Mutations at the interface of a minibinder with Csx3

The binder covered a patch of the bacterial CRISPR-associated protein Csx3 in which strands carrying mostly hydrophobic side chains were bordered by charged and polar loops and a short helical stretch. The binder itself was a helical miniprotein of 88 residues. Every structure and outcome below reflects how a prediction model saw the interface, and none came from an experiment.

Target sequence: MITFNATTADTYTLIHFEIEGGVCSPGDLENLQPPKVDSSKGVVLSGRGPVWLYGCLLHHYHPAAWAATRDDRHGRDGRPAAVVVMSHAKAVKSGQVILMDKDNLEKE

Starting binder sequence: SKEERLLKSLKKVKKEFKDPKMGKKFRSIKKKVLKKVDDKELKNEIRLVFMIFASEKGESGSSPLSDKDLDELFKDLEEEIKEWYASQ

In silico complex, binder last:
Amino acid sequence: MITFNATTADTYTLIHFEIEGGVCSPGDLENLQPPKVDSSKGVVLSGRGPVWLYGCLLHHYHPAAWAATRDDRHGRDGRPAAVVVMSHAKAVKSGQVILMDKDNLEKE
Amino acid sequence: SKEERLLKSLKKVKKEFKDPKMGKKFRSIKKKVLKKVDDKELKNEIRLVFMIFASEKGESGSSPLSDKDLDELFKDLEEEIKEWYASQ
Repeated sequence: MITFNATTADTYTLIHFEIEGGVCSPGDLENLQPPKVDSSKGVVLSGRGPVWLYGCLLHHYHPAAWAATRDDRHGRDGRPAAVVVMSHAKAVKSGQVILMDKDNLEKE
Repeated sequence: SKEERLLKSLKKVKKEFKDPKMGKKFRSIKKKVLKKVDDKELKNEIRLVFMIFASEKGESGSSPLSDKDLDELFKDLEEEIKEWYASQ
């Protein structure tokens, strides 16, 4: 079972997912119900999971202003980072690194 | 034009924050700049300029900006505004 937590920041919604038992199968996509988001904002995806789940979620959130995936290897100053992978906005481009709000760390 | 008036307004905001008596707090600058913008879509683009700037500098919203950082921020804001209007 895949569950979601949505946390709103100024410029994005943080979507954190958890996989019960740490294992999921492709069949789990059939009943996937990711949270609705404000499409005028970006989406940051967070969670331990397979590449194909991230692909599905990125496709689902394609209408958002931009989308990024959390990658703590690019974090600094005690803030986790996310890499922008898709953008409809002029001010942010694929490949840019953003720093996430510290308050969102407790809600992963 | 709307673009020219907005750019002029931002120059005045920058000048206000150049005053040594003013705190150059990132959040205060962001609030003042956003109040000058009427267009919701442009407002959202400007919020992203602030987000990217903060990410590059590693600054929290409570830290005062240097004069150099203030100049860089307003250069980035003016460039984004010009590009946004050019695409309309």

In trial 1, the binder mutations Lys30His, Ser55Ile and Gly58Gln lowered predicted affinity sharply. Lys30, in helix 2, had formed a salt bridge with target Asp10. Ser55, in helix 3, had rested against target Ile98 and Leu99 and hydrogen-bonded to the latter's backbone, while loop residue Gly58 made little contact. The variant could not be placed reliably, possibly because both a charge and a hydroxyl were gone.

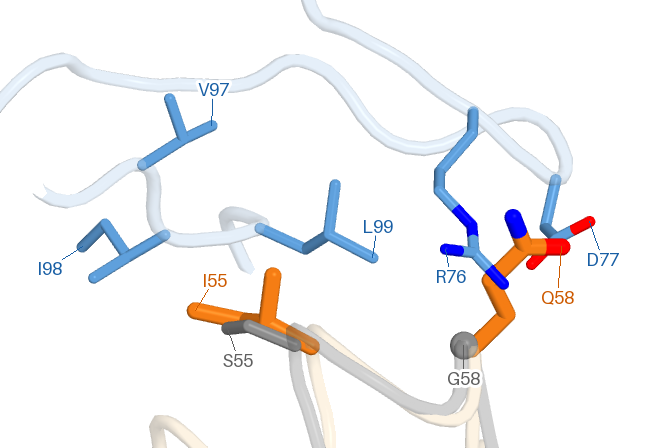
Ser55Ile and Gly58Gln are overlaid on the earlier pose, with old side chains in gray, new ones in orange, and target residues, including Arg76, Ile98 and Leu99, in blue. Each close-up shows one of several predicted models, with close polar atoms joined by dashes; some don't hold up in repeat predictions, and the text doesn't count them.

Trial 2 combined Lys30Ser with Glu83Tyr and was predicted to bind far worse, with no dependable pose. Glu83, in helix 4, had only grazed target Lys90, so suspicion fell on the short, neutral serine, which could not replace the salt bridge to target Asp10.

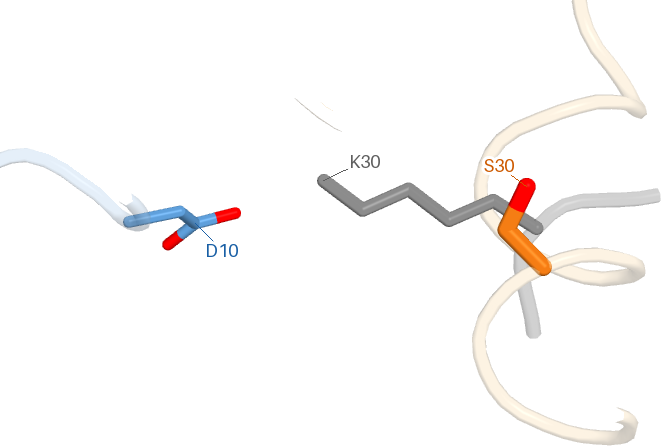
Lys30Ser is shown beside target Asp10.

Glu56Leu, Glu83Ile and Ser87Glu, in trial 3, were predicted to destabilize the complex severely. The backbone of Glu56, in helix 3, had hydrogen-bonded to target Arg76, and the two helix 4 residues had brushed target Lys90. The new arrangement was uncertain, and since leucine retains the backbone groups, the old contacts offered no clear explanation.

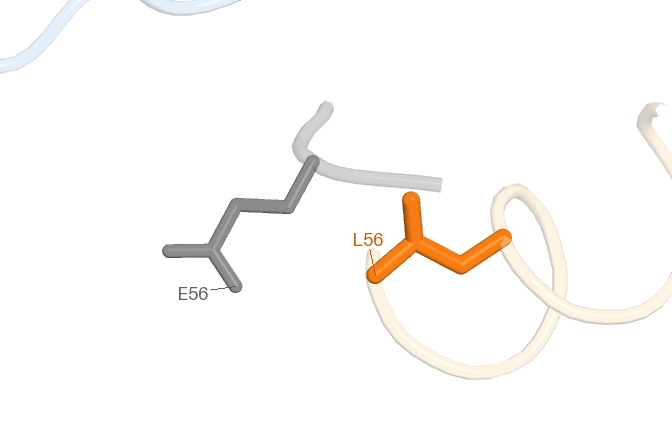
Glu56Leu is overlaid on the earlier pose, with no target residue near enough to draw.

Trial 4 introduced Lys30Phe, Leu48Met and Glu80Gln, and predicted affinity was lower. Phe30 traded the salt bridge for packing against target Leu105. In helix 3, Met48 still met target Thr11 and Trp66 but touched Val92 in place of Ala91, and in helix 4, Gln80 also lost contact with target Ala91. The binder shifted, and new contacts elsewhere apparently failed to offset these losses and that of Glu45's hold on target Lys90.

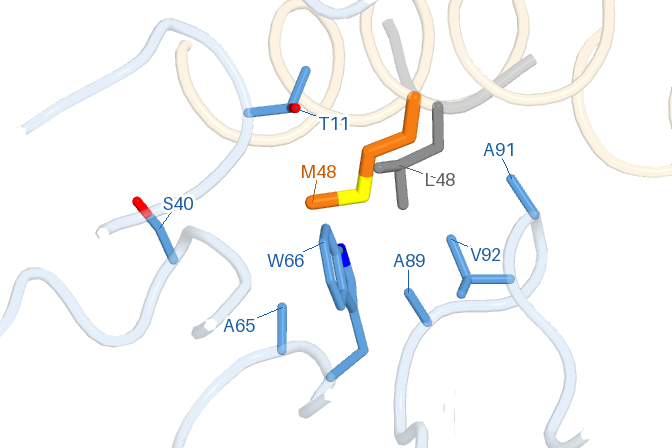
Leu48Met is shown among target Thr11, Trp66, Ala91 and Val92.

With Lys30Gln, Asn44His and Glu83Gln, the design in trial 5 was predicted to bind much worse and had no well-defined position. Asn44, in helix 3, and Glu83 had only skimmed target Ser40 and Lys90, respectively. Removing the positive charge opposite target Asp10 was again a plausible cause, although it was not tested alone.

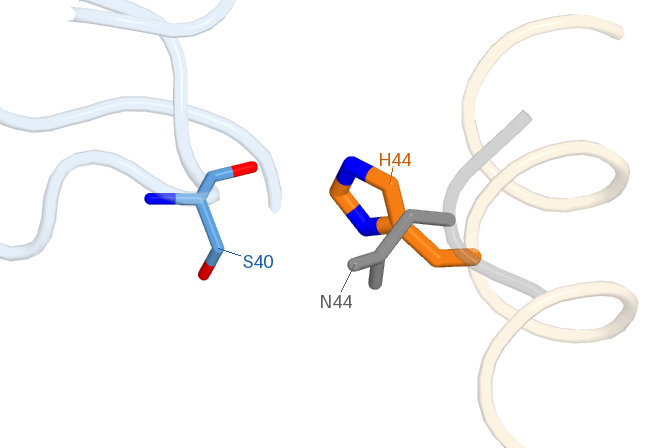
Asn44His is shown next to target Ser40.

Trial 6 made the loop mutations Glu59Leu and Gly61Ala, which raised predicted affinity. Glu59 had scarcely reached target Arg79, whereas the Leu59 backbone hydrogen-bonded to it. Ala61 came lightly against target Leu105, where glycine had lacked a steady partner. The pair may have favored a loop shape that presented its backbone to the arginine. Both were carried forward into the best design so far.

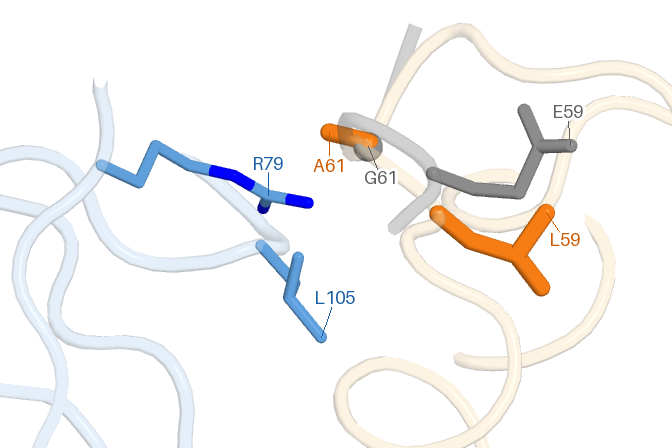
Glu59Leu and Gly61Ala are shown with target Arg79 and Leu105.

Lys25Asn and Pro64Lys, in trial 7, left predicted affinity essentially unchanged and were not kept. Neither loop position made lasting contact with the target before or after mutation, which probably explained the tolerance.

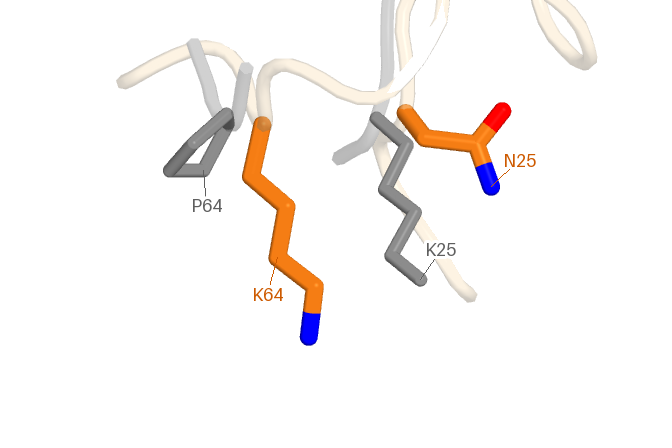
Lys25Asn and Pro64Lys are shown with no target residue in drawing range.

In trial 8, Gly58Ala and Ser60Gly were predicted to destabilize the complex greatly. In the best design so far, the Gly58 backbone hydrogen-bonded to target Arg79, and Ser60 lay at the fringe of target Arg79 and Leu105. No reliable pose emerged. Glycine allows backbone angles that other residues resist, so moving it may have disrupted the loop's shape.

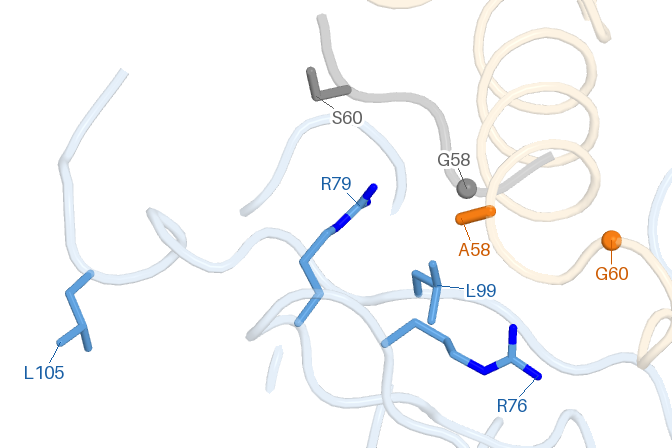
Gly58Ala and Ser60Gly are shown near target Arg76, Arg79, Leu99 and Leu105.

Trial 9 placed Ala54Glu and Ser55Met in helix 3, and predicted affinity was far lower. Ala54 had just reached target Leu99, while Ser55 had bonded to that residue's backbone and packed against target Ile98. The new contacts were unresolved, but methionine, like isoleucine earlier, added bulk and lacked the hydroxyl. A charge beside the target's leucine may also have hurt.

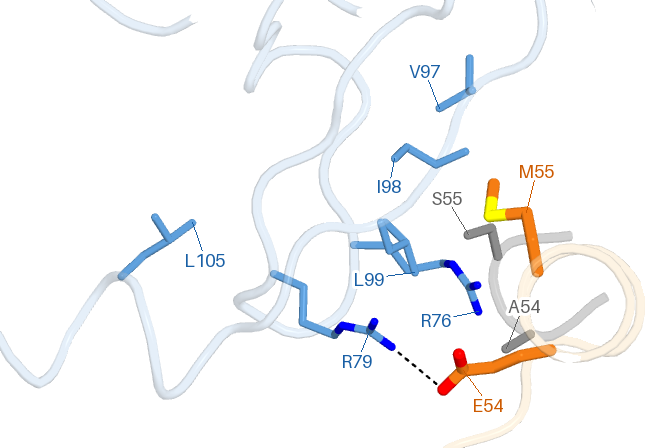
Ser55Met and Ala54Glu are shown with target residues including Val97, Ile98 and Leu99.

The variant in trial 10, carrying Lys30His, Lys31Asp and Ile52Phe, was predicted to bind far worse and could not be positioned with confidence. Lys31 had no steady partner, but Ile52, in helix 3, had fitted against target Val92 and Gln96. A phenyl ring may have crowded that spot, and the mostly neutral histidine was probably a poor partner for target Asp10.

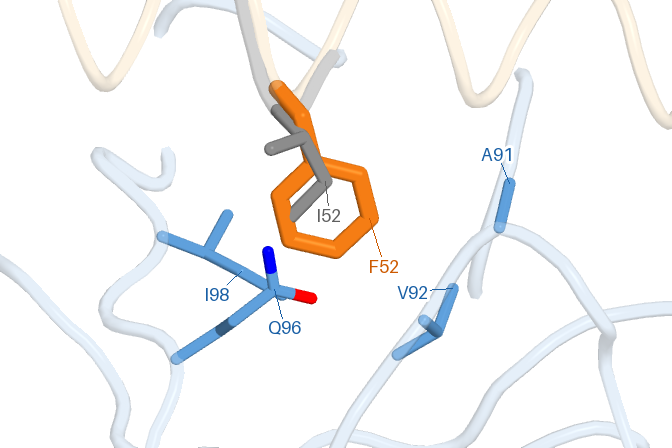
Ile52Phe is shown against target Ala91, Val92, Gln96 and Ile98.

Lys31Gln, Arg47Lys and Met51Asp brought a large drop in predicted affinity in trial 11. Lys31 had again been unengaged, whereas in helix 3, Arg47 had formed a salt bridge with target Asp10, and Met51 had lain across target Thr11, Trp66 and Ile98. The variant's pose was unreliable. Burying aspartate on that largely nonpolar surface would be costly, although the shorter reach of Lys47 could have contributed.

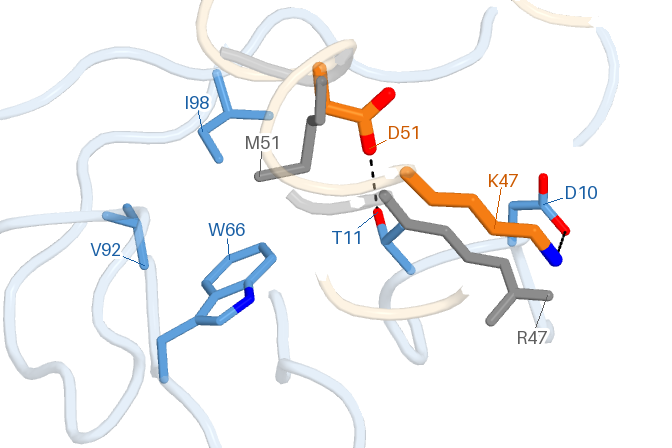
Met51Asp and Arg47Lys are shown with target Asp10, Thr11, Trp66 and Ile98.

Trial 12 paired Phe26Trp with Lys57Ile and was predicted to bind much worse, leaving no trustworthy pose. Phe26, in helix 2, had leaned on target Leu105, and Lys57, in helix 3, had made glancing contact with target Arg76. Tryptophan may have been too large, but these contacts did not account for so great a loss.

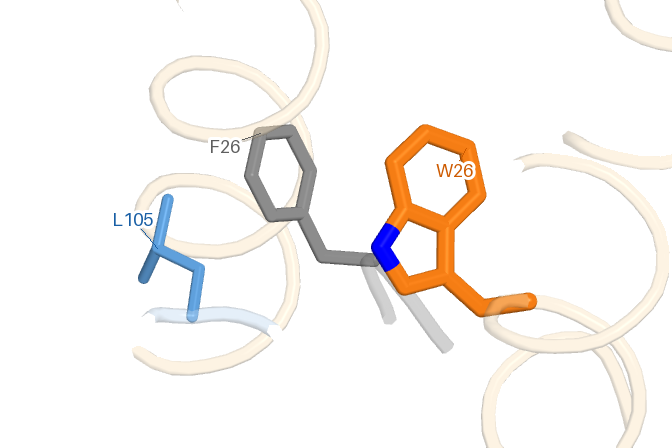
Phe26Trp is overlaid on the earlier pose beside target Leu105.

After Arg27Ile and Glu56Lys, in trial 13, predicted affinity stayed about the same, and neither was retained. Position 27, in helix 2, switched its packing from target Glu106 to Leu105. Lys56 kept the hydrogen bond to target Arg76 despite the charge reversal, as suits a bond made by the backbone. Added packing by binder Glu45 and Glu80 may have balanced the loss of Gly58's bond to target Arg79.

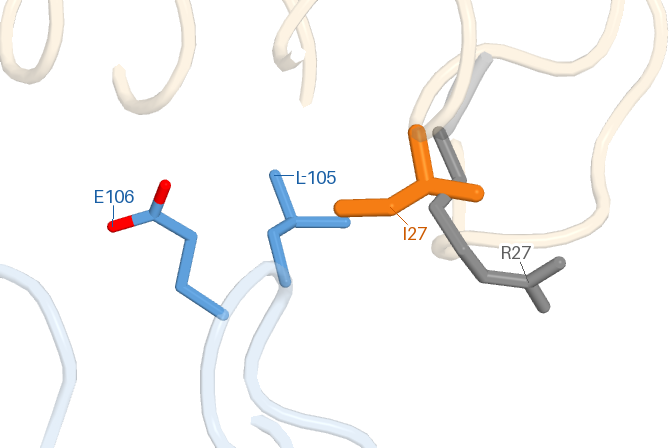
Arg27Ile is shown with target Leu105 and Glu106.

Met51Leu and Ser55Asn, in trial 14, were predicted to destabilize the complex. Leu51 stayed on target Thr11 but left Trp66 and Ile98 for Lys102 and Asp103. Asn55 touched target Leu99 without bonding to its backbone, and binder residues 56, 58 and 59 lost their bonds to target Arg76 and Arg79. Shape therefore seemed to matter here as well as polarity.

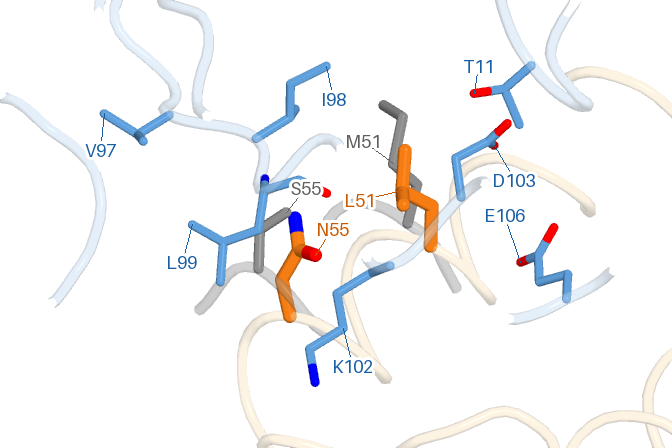
Met51Leu and Ser55Asn are shown among target Thr11, Ile98, Leu99, Lys102 and Asp103.

Trial 15 tested Phe26Leu with Leu48Asn, and the design was predicted to bind better. Leu26 preserved the packing against target Leu105. Leu48 had rested on target Thr11, Trp66 and Val92, whereas Asn48 hydrogen-bonded to that tryptophan and still touched the valine. An amide can accept a bond from the indole NH, a possible but unisolated source of the gain. Binder Glu45 also gained contact with target Ala89, while binder Ile52 lost it with target Val92. Both mutations joined the best design so far.

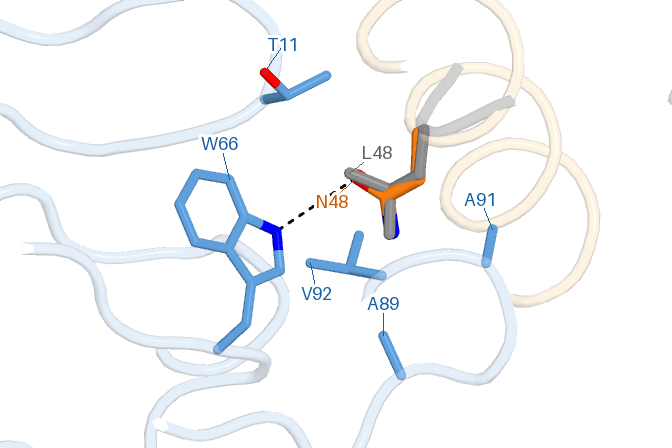
Leu48Asn is shown with target Thr11, Trp66 and Val92.

Lys30Phe and Ala61Tyr gave lower predicted affinity in trial 16. Phe30 lay against target Leu105 and Glu106, and target Asp10 lost its salt bridges to both Lys30 and Arg47, the latter turning to target Glu106. Tyr61 packed against target Asn104 and Leu105 but lacked Ala61's backbone bond to target Asp103. The extra packing apparently did not repay the polar losses.

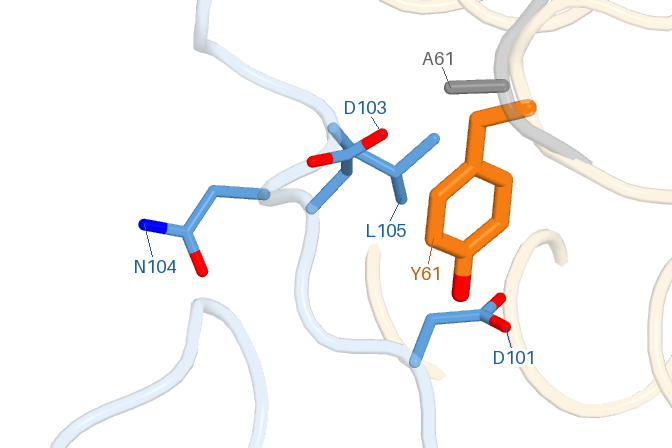
Ala61Tyr is shown near target Asp103, Asn104 and Leu105.

In trial 17, Lys12Glu, Ser60Thr and Glu80Leu were predicted to stabilize the complex and were kept. Position 12, in helix 1, stayed out of steady contact, and Thr60 remained at the margin of target Arg79 and Asn104. Leu80 packed against target Lys90 and Ala91, which glutamate had hardly touched. Binder Trp84 also met target Lys90, and binder Asn44 bonded to the backbone of target Ser40. Closer nonpolar packing by helix 4 was a reasonable explanation, though the mutations were not separated.

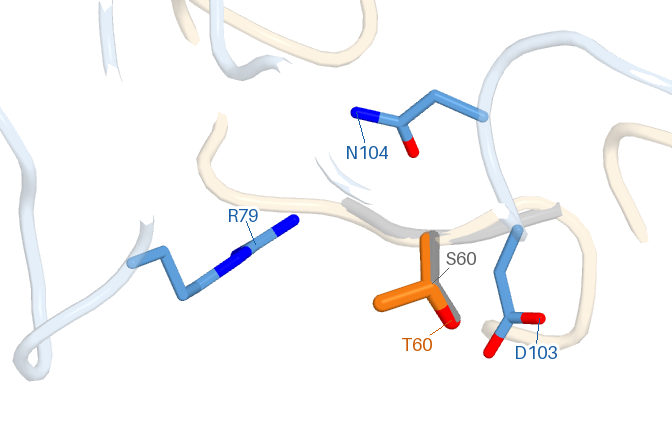
Ser60Thr is shown with target Arg79, Asp103 and Asn104.

The best design overall came from trial 17 and was predicted to bind far better than the starting design, with a confidently modelled interface. It carried Lys12Glu, Phe26Leu, Leu48Asn, Glu59Leu, Ser60Thr, Gly61Ala and Glu80Leu.

Final binder sequence: SKEERLLKSLKEVKKEFKDPKMGKKLRSIKKKVLKKVDDKELKNEIRNVFMIFASEKGLTASSPLSDKDLDELFKDLEELIKEWYASQ

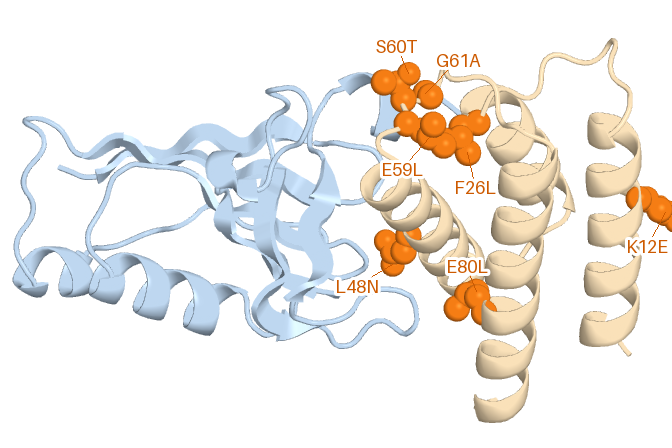
The whole final complex is shown with the target in pale blue, the binder in pale orange and side chains that differ from the start as orange spheres.

The predictions favored an interface centered on binder helix 3, with flexible, nonpolar Met51 over target Thr11, Trp66 and Ile98, small Ser55 bonded to the backbone of target Leu99, and polar Asn48 bonded to target Trp66. Around this center, they favored positive Lys30 and Arg47 opposite target Asp10, Glu45 bonded to the backbone of target Lys90 and Ala91, and hydrophobic Leu80 against the same pair. The preferred loop kept Gly58 and, with the end of helix 3, offered backbone groups to target Arg76 and Arg79. Because mutations always came in groups, each preference remained an inference. On that basis, the predictions argued against removing the charge at binder position 30, putting a charged or branched residue at 51, or enlarging the residues at 26, 52, 55 and 58.